# Designing a nanobody against S-adenosylmethionine decarboxylase

The target is an S-adenosylmethionine decarboxylase from a viral metagenome, and the sequence used may represent just one domain of the protein. Enzymes of this family act in polyamine biosynthesis.

Target sequence: MSVGKHIILDLYDVNNEILQSINTSTLYIFNDFIDHILKTANIHLLSKNIHFFDFNHENKKIDGAFTALYLLSESHLSIHTWPEKRYIAIDIFTCGNCNVEYIAQRFIDYFEPKNKKLTLLERGKYPK

The binder is a nanobody (VHH) of 112 residues.

Starting sequence: EVQLVESGGGLVQAGGSLRLSCVASGITISNDVTAWYRQPPGNERDWVATIDEEGRFLADSVKGRFTVSRDNAKNTLYLQMNSLEPEDTATYYCWDFDPNIWGQGTLVTVSS

This is the structural model for those sequences.
């Protein structure tokens, strides 16, 4: 029996209007989206942190360029974005009977990528 | 219990000043992303200011008049509002990223 499922999700050619709408003035909207999908998947969030990258030292953040880490009771969710490449890298690692596929699909629906790569791994299976 | 409680609102004449406070309990807001928003009567909630570990960010409409700051020892977020205009009339809310909560709000009314 596996301990967990791990999805490595690469989103290509994302909708940059959506991605760049995630910034310091509107962060609460994205925050609500994440909280909602974790709650719907019955996943317990312990803590989170987010960092927006700043190439302009005049107190300006780069819209949509961020890294976020969500500590879950069973593992983690991470998000790294490159709006200049229209690319998002997402790791979703949770318990084995948690619906990681649902979470992956919600990110696909939210960011509207034209192409994606999804790799599903089982974790904690004894090797043969 | 986790909560954010705003205070410091009231009635003030145009050109005046107010300082709003948001006291956090049950969580520590230092090193988190925290923000002030306002909701004018009959309108949607607008962003006012954000503070994180790296800096302070203000909406264009309040730059040069408002300052956001945080006192980690008192676990309190502040909004200093100077040169107030009638357009600043709103209920002011504080918000914290983790665990994604809002305060109840404090009303600011700027007359004439």
């Amino acid at each position: 029996m596996s301990v967990g499922k791990h999805i490595i999700l690469d989103l290509y050619d994302v909708n940059n209007e959506i991605l760049q709408s995630i910034n310091t003035s509107t962060l609460y909207i994205f925050n609500d989206f994440i909280d909602h999908i974790l709650k719907t998947a019955n996943i317990h969030l312990l803590s989170k942190n987010i960092h927006f990258f700043d190439f302009n030292h005049e107190n300006k953040k780069i819209d949509g360029a961020f890294t976020a880490l969500y500590l879950l009771s069973e593992s983690h969710l991470s998000i790294h974005t490159w709006p200049e490449k229209r690319y998002i890298a997402i790791d979703i690692f949770t318990c084995g009977n948690c619906n990681v596929e649902y979470i992956a699909q919600r990110f696909i629906d939210y960011f509207e990528p034209k192409n994606k790569k999804l790799t599903l791994l089982e974790r904690g299976k004894y090797p043969k | 219990e986790v909560q954010l409680v705003e205070s410091g609102g009231g009635l003030v004449q145009a050109g005046g000043s107010l300082r709003l406070s948001c006291v956090a309990s049950g969580i520590t807001i230092s090193n988190d992303v925290t923000a002030w928003y306002r909701q004018p009567p009959g309108n949607e909630r607008d962003w006012v200011a954000t503070i994180d570990e790296e800096g302070r960010f203000l909406a264009d409409s309040v730059k040069g008049r408002f300052t956001v700051s945080r006192d980690n020892a008192k676990n309190t977020l502040y909004l200093q509002m100077n040169s107030l205009e009638p357009e600043d009339t709103a209920t002011y809310y504080c918000w914290d990223f983790d665990p994604n909560i809002w305060g109840q709000g404090t009303l600011v009314t700027v007359s004439s």

The site on the target comprises a loop (Thr24, Ser25), a helical face (Leu27, Tyr28, Asn31, Asp32, Asp35) and a strand running from Ser47 to His51. Residues are numbered sequentially along each chain, not by an antibody convention. All structures and binding outcomes here come from computation, and none from experiment. Each mutant is built on, and compared with, the current lead, which at first is the starting design.

## CDR3 against the helix and strand

Mutant 1 is Glu54His + Phe97Trp. In the binder, Glu54 of CDR2 rests against the target's His51. Phe97 of CDR3 lies between helix and strand, touching the target's Leu27, Asn31, Lys48, Asn49 and Ile50, while its backbone hydrogen-bonds to Asn31 and Lys48. The pair brings a large predicted loss, and no reliable binding arrangement emerges. The larger indole ring may not fit where the phenyl ring sits, although His54 could also be responsible.

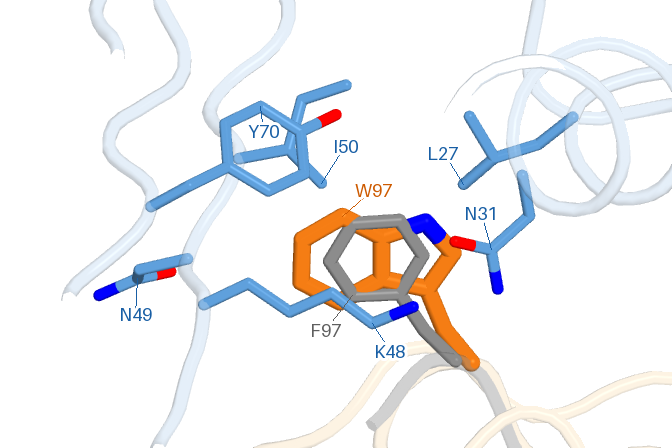
Phe97Trp beside the target's Leu27, Asn31, Lys48, Asn49 and Ile50, with the old side chain in gray, the new one in orange and target residues in blue. In every panel, a dashed line is a polar contact in that particular model; the text follows the consensus of the predictions, so the two can differ.

Mutant 2, Asp98Leu + Asn100Asp, alters two polar CDR3 residues. Asp98 lies against the target's Ser47 and Lys48 and hydrogen-bonds to the Lys48 backbone. Asn100 hydrogen-bonds to Asn31, Asp32 and Asp35 on the target helix. This mutant scores far below the current lead and cannot be placed on the target with confidence. Either substitution could explain this: a leucine side chain cannot form hydrogen bonds, and Asp100 would bring negative charge to an acidic patch.

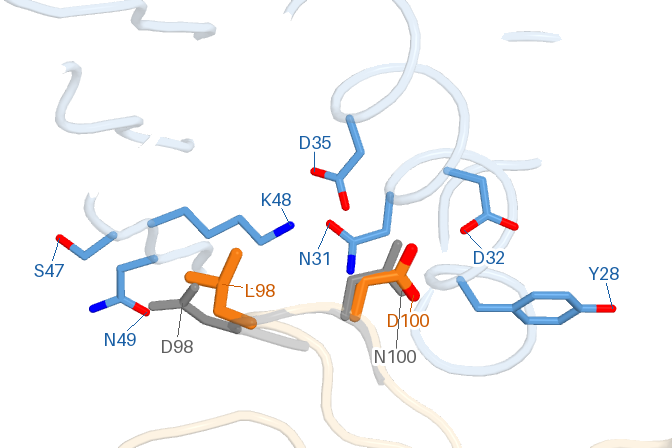
Asp98Leu + Asn100Asp overlaid on the earlier design's pose, near the target's Asn31, Asp32, Asp35, Ser47 and Lys48.

Mutant 3 combines Val33Met + Asp52Gln + Asp98Gln + Asn100Tyr. The binder's Val33, in CDR1, contacts the target's Leu27, and its Asp52 only grazes the target's Lys61. Asp98 and Asn100 make the hydrogen bonds just described. Predicted binding is greatly reduced, and the position of the nanobody becomes uncertain. Every replacement is longer than the original, so crowding is plausible, but no single one can be blamed.

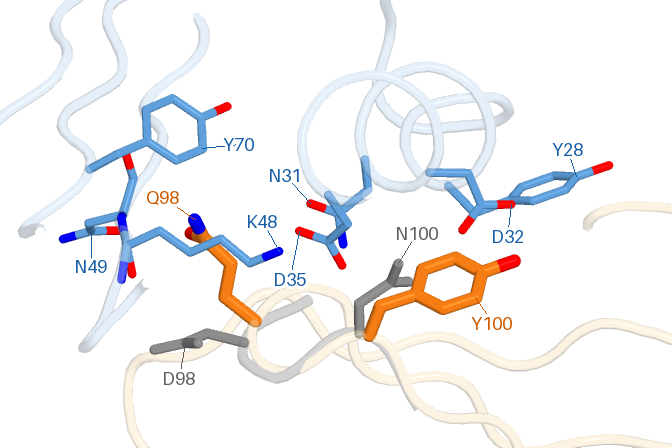
Asp98Gln and Asn100Tyr superimposed on the earlier design's pose, with the target's Asn31, Asp32, Asp35 and Lys48 nearby.

Mutant 4 carries only Asp98Met, replacing the binder side chain that meets the target strand at Ser47 and Lys48. It is predicted to be severely damaging, and the model finds no convincing complex. Position 98 is therefore sensitive in its own right. A short polar group probably suits the exposed Lys48 backbone in a way that a long, nonpolar chain does not.

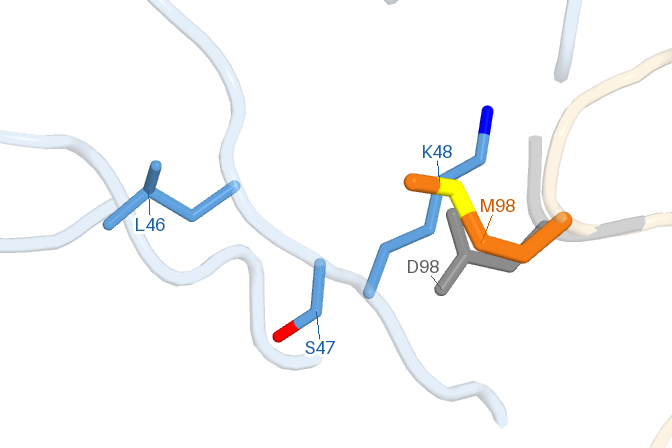
Asp98Met next to the target's Leu46, Ser47 and Lys48.

Mutant 5 is Arg56Thr + Asn100Asp. The binder's Arg56 has no consistent partner on the target, whereas Asn100 engages Asn31, Asp32 and Asp35 of the helix. The combination is computed to be strongly unfavorable, again without a dependable binding mode. Suspicion falls mainly on Asp100, which exchanges a hydrogen-bond-donating amide for a carboxylate likely to repel the target's aspartates.

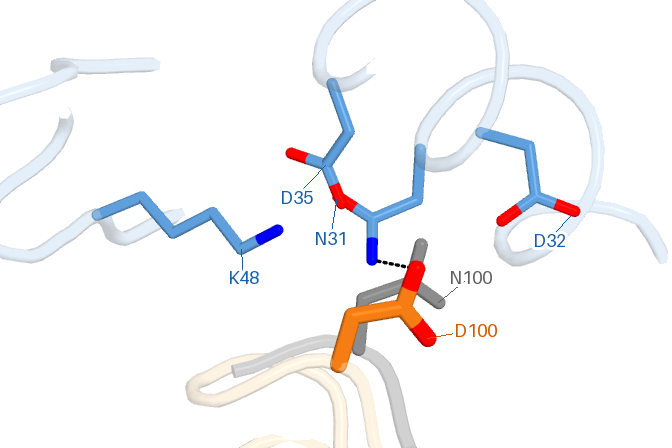
Asn100Asp facing the target's Asn31, Asp32, Asp35 and Lys48.

In mutant 6, Asp52Gly + Asp98Glu, the binder residues replaced are one that brushes the target's Lys61 and one that bonds to its Lys48 backbone. The result is a large predicted loss, with no well-defined complex. Glutamate keeps the charge at position 98 but extends it by one carbon, which suggests that reach matters there. Added flexibility from Gly52 is another possible cause.

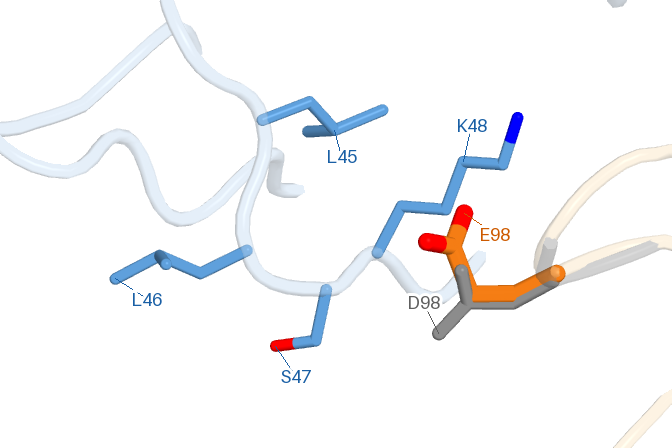
Asp98Glu laid over the earlier design's pose, alongside the target's Leu45, Leu46, Ser47 and Lys48.

## CDR1, CDR2 and their CDR3 neighbors

Mutant 7 is Asn31Gly + Asp52Thr. The binder's own Asn31, in CDR1, makes no lasting contact with the target, and Asp52 has only its marginal contact with the target's Lys61. This mutant scores above the current lead and replaces it. Gly31 lightly touches the target's Asn49, while Thr52 has no regular partner. Such small changes in contact do not explain the gain, though glycine might let CDR1 settle more comfortably.

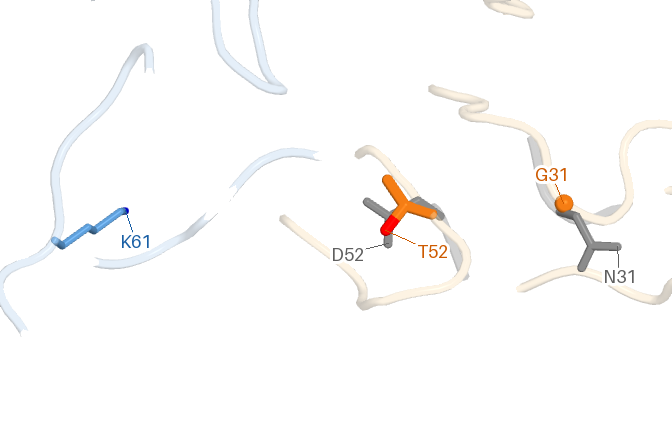
Asn31Gly + Asp52Thr, shown with the target's Lys61.

Mutant 8 introduces Val33Ile + Arg56Thr + Asp98Asn + Pro99Ala. Val33 contacts the target's Leu27, Asp98 meets its Ser47 and Lys48, and neither Arg56 nor Pro99 touches it consistently. Predicted binding is improved, and all four substitutions are carried forward.

Ile33 still lies against Leu27, offering slightly more hydrocarbon. Asn98 loses the Ser47 contact but retains the packing and backbone hydrogen bond at Lys48, while Thr56 and Ala99 remain out of contact. Credit cannot be divided among them. Still, asparagine has the same reach as aspartate, which fits the idea that position 98 needs a short polar group and can do without charge. The presence of Thr56 here also strengthens the case against Asp100 in mutant 5.

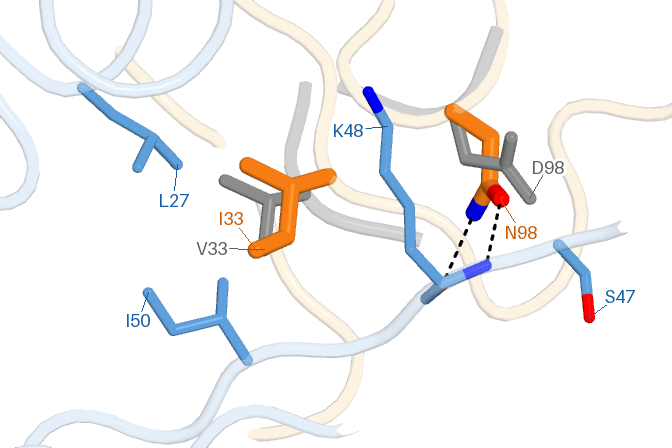
Val33Ile and Asp98Asn with the target's Leu27, Ser47, Lys48 and Ile50.

Mutant 9, Glu54Met + Phe57Thr, changes CDR2. Glu54 lies against the target's His51, and Phe57, which began beside the target's Lys61, now only skims Thr24. The pair is computed to be favorable and gives the new lead. Met54 makes faint contact with His51, Thr57 makes no stable contact, and the binder's framework residue Trp47 now reaches the target's Thr24. Removing the bulky ring may let the framework sit closer to the target loop, but neither substitution is tested alone.

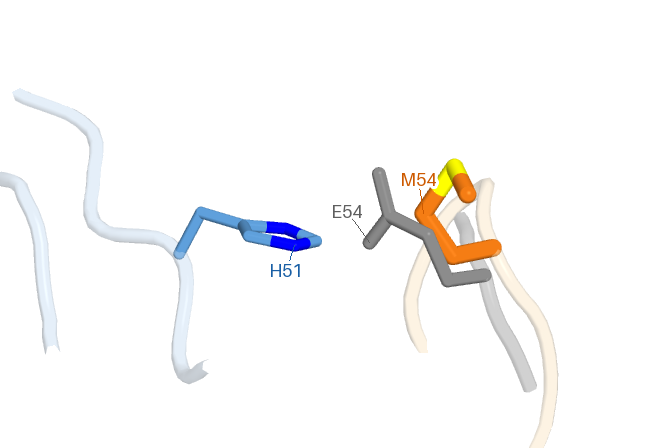
Glu54Met beside the target's His51.

Mutant 10 is Met54Phe + Phe97His. Met54 sits at the fringe of the target's His51, and Phe97 spans the surface from Leu27 to Ile50. The mutant scores far below the current lead, which stays unchanged.

Phe54 makes fuller contact with His51. His97 keeps contact with Leu27, Lys48 and Ile50 and adds a side-chain hydrogen bond to the target's Asn31, but no longer packs against Asn31 or Asn49. Nearby, the binder's Trp95 loses its contact with Asn31, and Asn98 loses its hold on Lys48. The smaller, polar ring probably unsettles CDR3 by more than a new hydrogen bond can repay, although Phe54 may contribute.

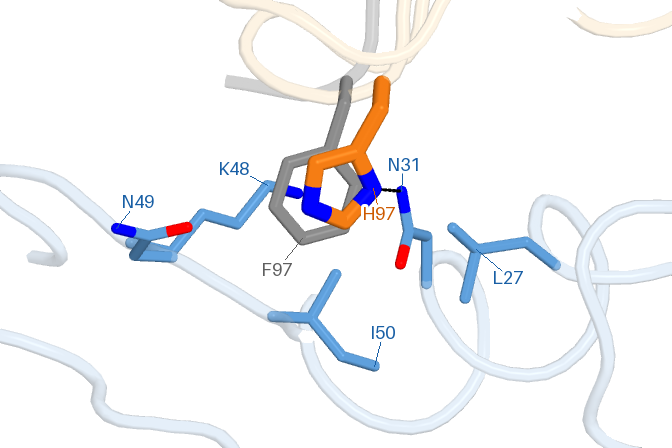
Phe97His among the target's Leu27, Asn31, Lys48, Asn49 and Ile50.

Mutant 11, Thr52Asp, restores the starting residue at a binder position that currently has no consistent target contact. It yields a predicted gain and becomes the current lead. Asp52 makes no lasting contact either, but Met54 now rests more fully on the target's His51, so the effect may be indirect, through the shape of CDR2. In hindsight, Gly31 is the likelier source of the gain in mutant 7, though the surrounding sequence has since changed.

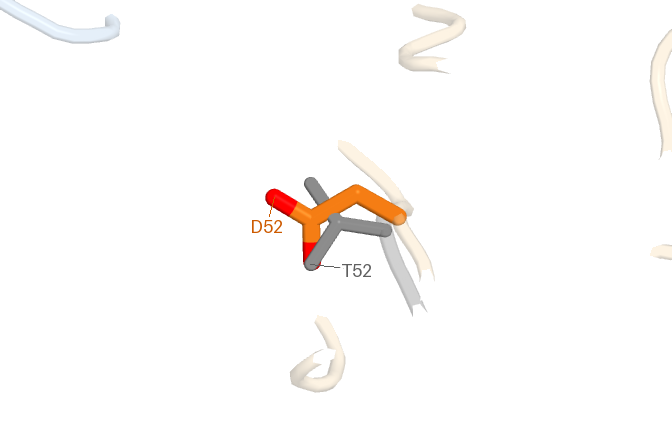
Thr52Asp, with no target residue close enough to be drawn.

## The aromatic contacts and the acidic patch

Mutant 12 is the single substitution Asn100Ser. In the current lead, Asn100 hydrogen-bonds to the target's Asn31, Asp32 and Asp35 and also packs against Asn31 and Asp35. Predicted binding is reduced, so asparagine stays. Ser100 bonds to Asn31, Asp35 and Lys48, but gives up Asp32 and the close packing. A hydroxyl seems to be only a partial substitute for the larger amide.

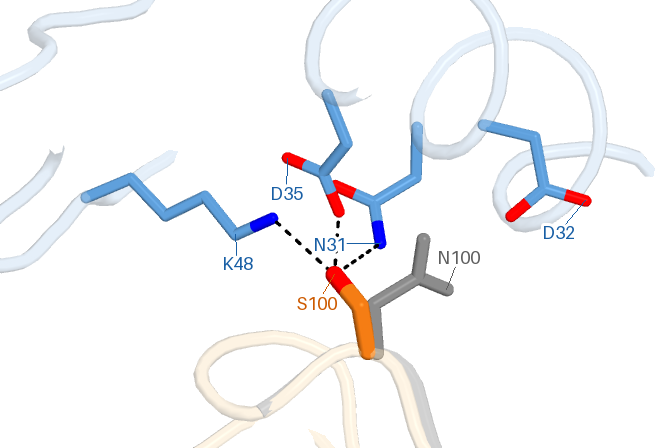
Asn100Ser near the target's Asn31, Asp32, Asp35 and Lys48.

Mutant 13 combines Ile33Leu + Trp95Phe + Phe97Asn + Asn98Pro. Ile33 touches the target's Leu27, and Trp95 covers its Leu27, Tyr28 and Asn31. Phe97 bridges helix and strand, and Asn98 bonds to the Lys48 backbone. The set is predicted to be severely damaging, leaving no credible docked structure. It shrinks one aromatic side chain, removes another and constrains the CDR3 backbone with proline, any of which might be enough.

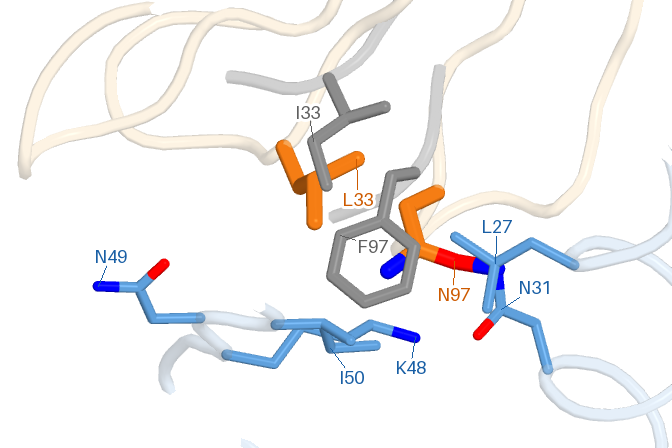
Ile33Leu and Phe97Asn with the target's Leu27, Asn31, Lys48, Asn49 and Ile50.

Mutant 14, Phe97Val, changes only the binder residue that touches the target's Leu27, Asn31, Lys48, Asn49 and Ile50. A large predicted loss follows. Val97 preserves the backbone hydrogen bonds to Asn31 and Lys48, and Asn98 picks up contact with Ser47, but all the packing at position 97 disappears. Hydrophobic character alone appears insufficient: the side chain probably has to fill the space between helix and strand.

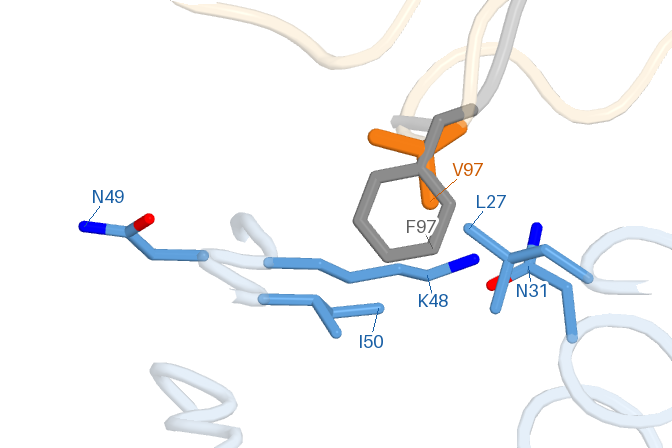
Phe97Val beside the target's Leu27, Asn31, Lys48, Asn49 and Ile50.

Mutant 15 is Ile33Leu + Phe97Leu + Asn98Trp + Asn100Ser. The original residues meet, respectively, the target's Leu27, the surface between helix and strand, Lys48 and the acidic patch. Together the substitutions are computed to be strongly unfavorable.

Leu33 still touches Leu27, but Leu97 reaches only Asn31 and Lys48. Trp98 lies against Ser47 and Lys48 without the hydrogen bond, and Ser100 again misses Asp32. The framework contacts shift too: the binder's Tyr37 moves its hydrogen bond from the backbone of the target's Ser25 to that of Thr24, and Thr50 no longer packs on Thr24. Several weakened contacts probably add up.

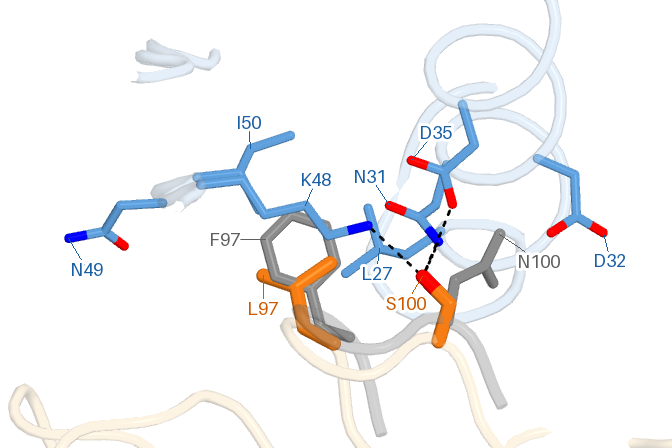
Phe97Leu and Asn100Ser with the target's Leu27, Asn31, Asp32, Asp35, Lys48 and Ile50.

Mutant 16 is Thr50Ser + Asn100Gly. The binder's Thr50 rests against the target's Thr24, while Asn100 bonds to Asn31, Asp32 and Asp35. This mutant scores below the current lead and is not kept. Ser50 only grazes Thr24, Gly100 forms none of the hydrogen bonds, and Asn98 stops packing against Lys48. Both truncations may contribute. The loss is nevertheless milder than in the mutants carrying Asp100 or Tyr100, hinting that an empty space costs less here than a repelling or oversized group.

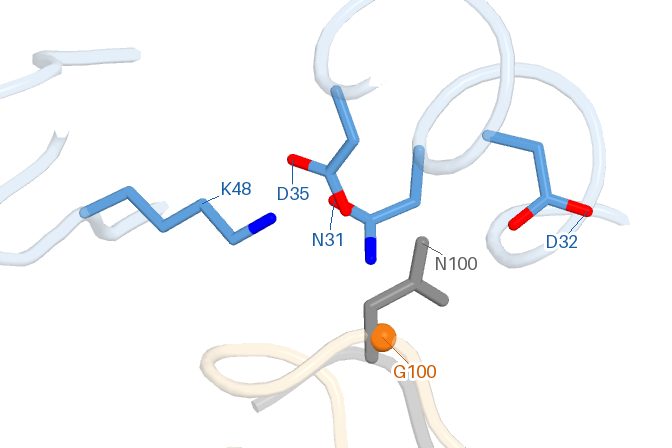
Asn100Gly opposite the target's Asn31, Asp32, Asp35 and Lys48.

## The resulting complex

The best design overall is mutant 11, which differs from the start by Asn31Gly + Val33Ile + Glu54Met + Arg56Thr + Phe57Thr + Asp98Asn + Pro99Ala. Its predicted binding is greatly improved over the starting design, and its interface is modelled with confidence.

Final sequence: EVQLVESGGGLVQAGGSLRLSCVASGITISGDITAWYRQPPGNERDWVATIDEMGTTLADSVKGRFTVSRDNAKNTLYLQMNSLEPEDTATYYCWDFNANIWGQGTLVTVSS

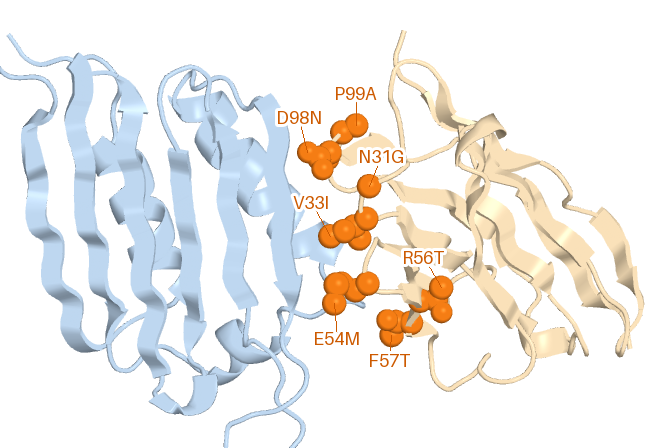
The whole final complex, with the target in pale blue, the binder in pale orange and the side chains that differ from the start as orange spheres.

## What this target wants from a binder

The predictions favor an interface centered on CDR3. Position 97 is best served by phenylalanine, spanning the target's Leu27 and Ile50. Position 98 favors a short polar side chain, asparagine or aspartate, that can bond to the Lys48 backbone. Position 100 favors asparagine, whose neutral amide meets Asn31, Asp32 and Asp35.

Around this center, the binder's Ile33 and Trp95 cover the target's Leu27, and Trp95, Tyr37 and Trp102 contact Tyr28. Tyr37, Trp47 and Thr50 hold the target loop at Thr24 and Ser25, while Met54 meets His51. These supporting roles rest mainly on modelled contacts, since none of these positions is varied alone. The edges of CDR1 and CDR2 leave more room for change, and even a residue out of contact, such as Asp52, can affect predicted binding.

The predictions argue against shrinking Phe97, placing long or nonpolar side chains at position 98, and truncating Asn100. From combined substitutions only, they also caution against tryptophan or polar residues at position 97, and against bulk or negative charge at position 100, opposite the target's aspartates.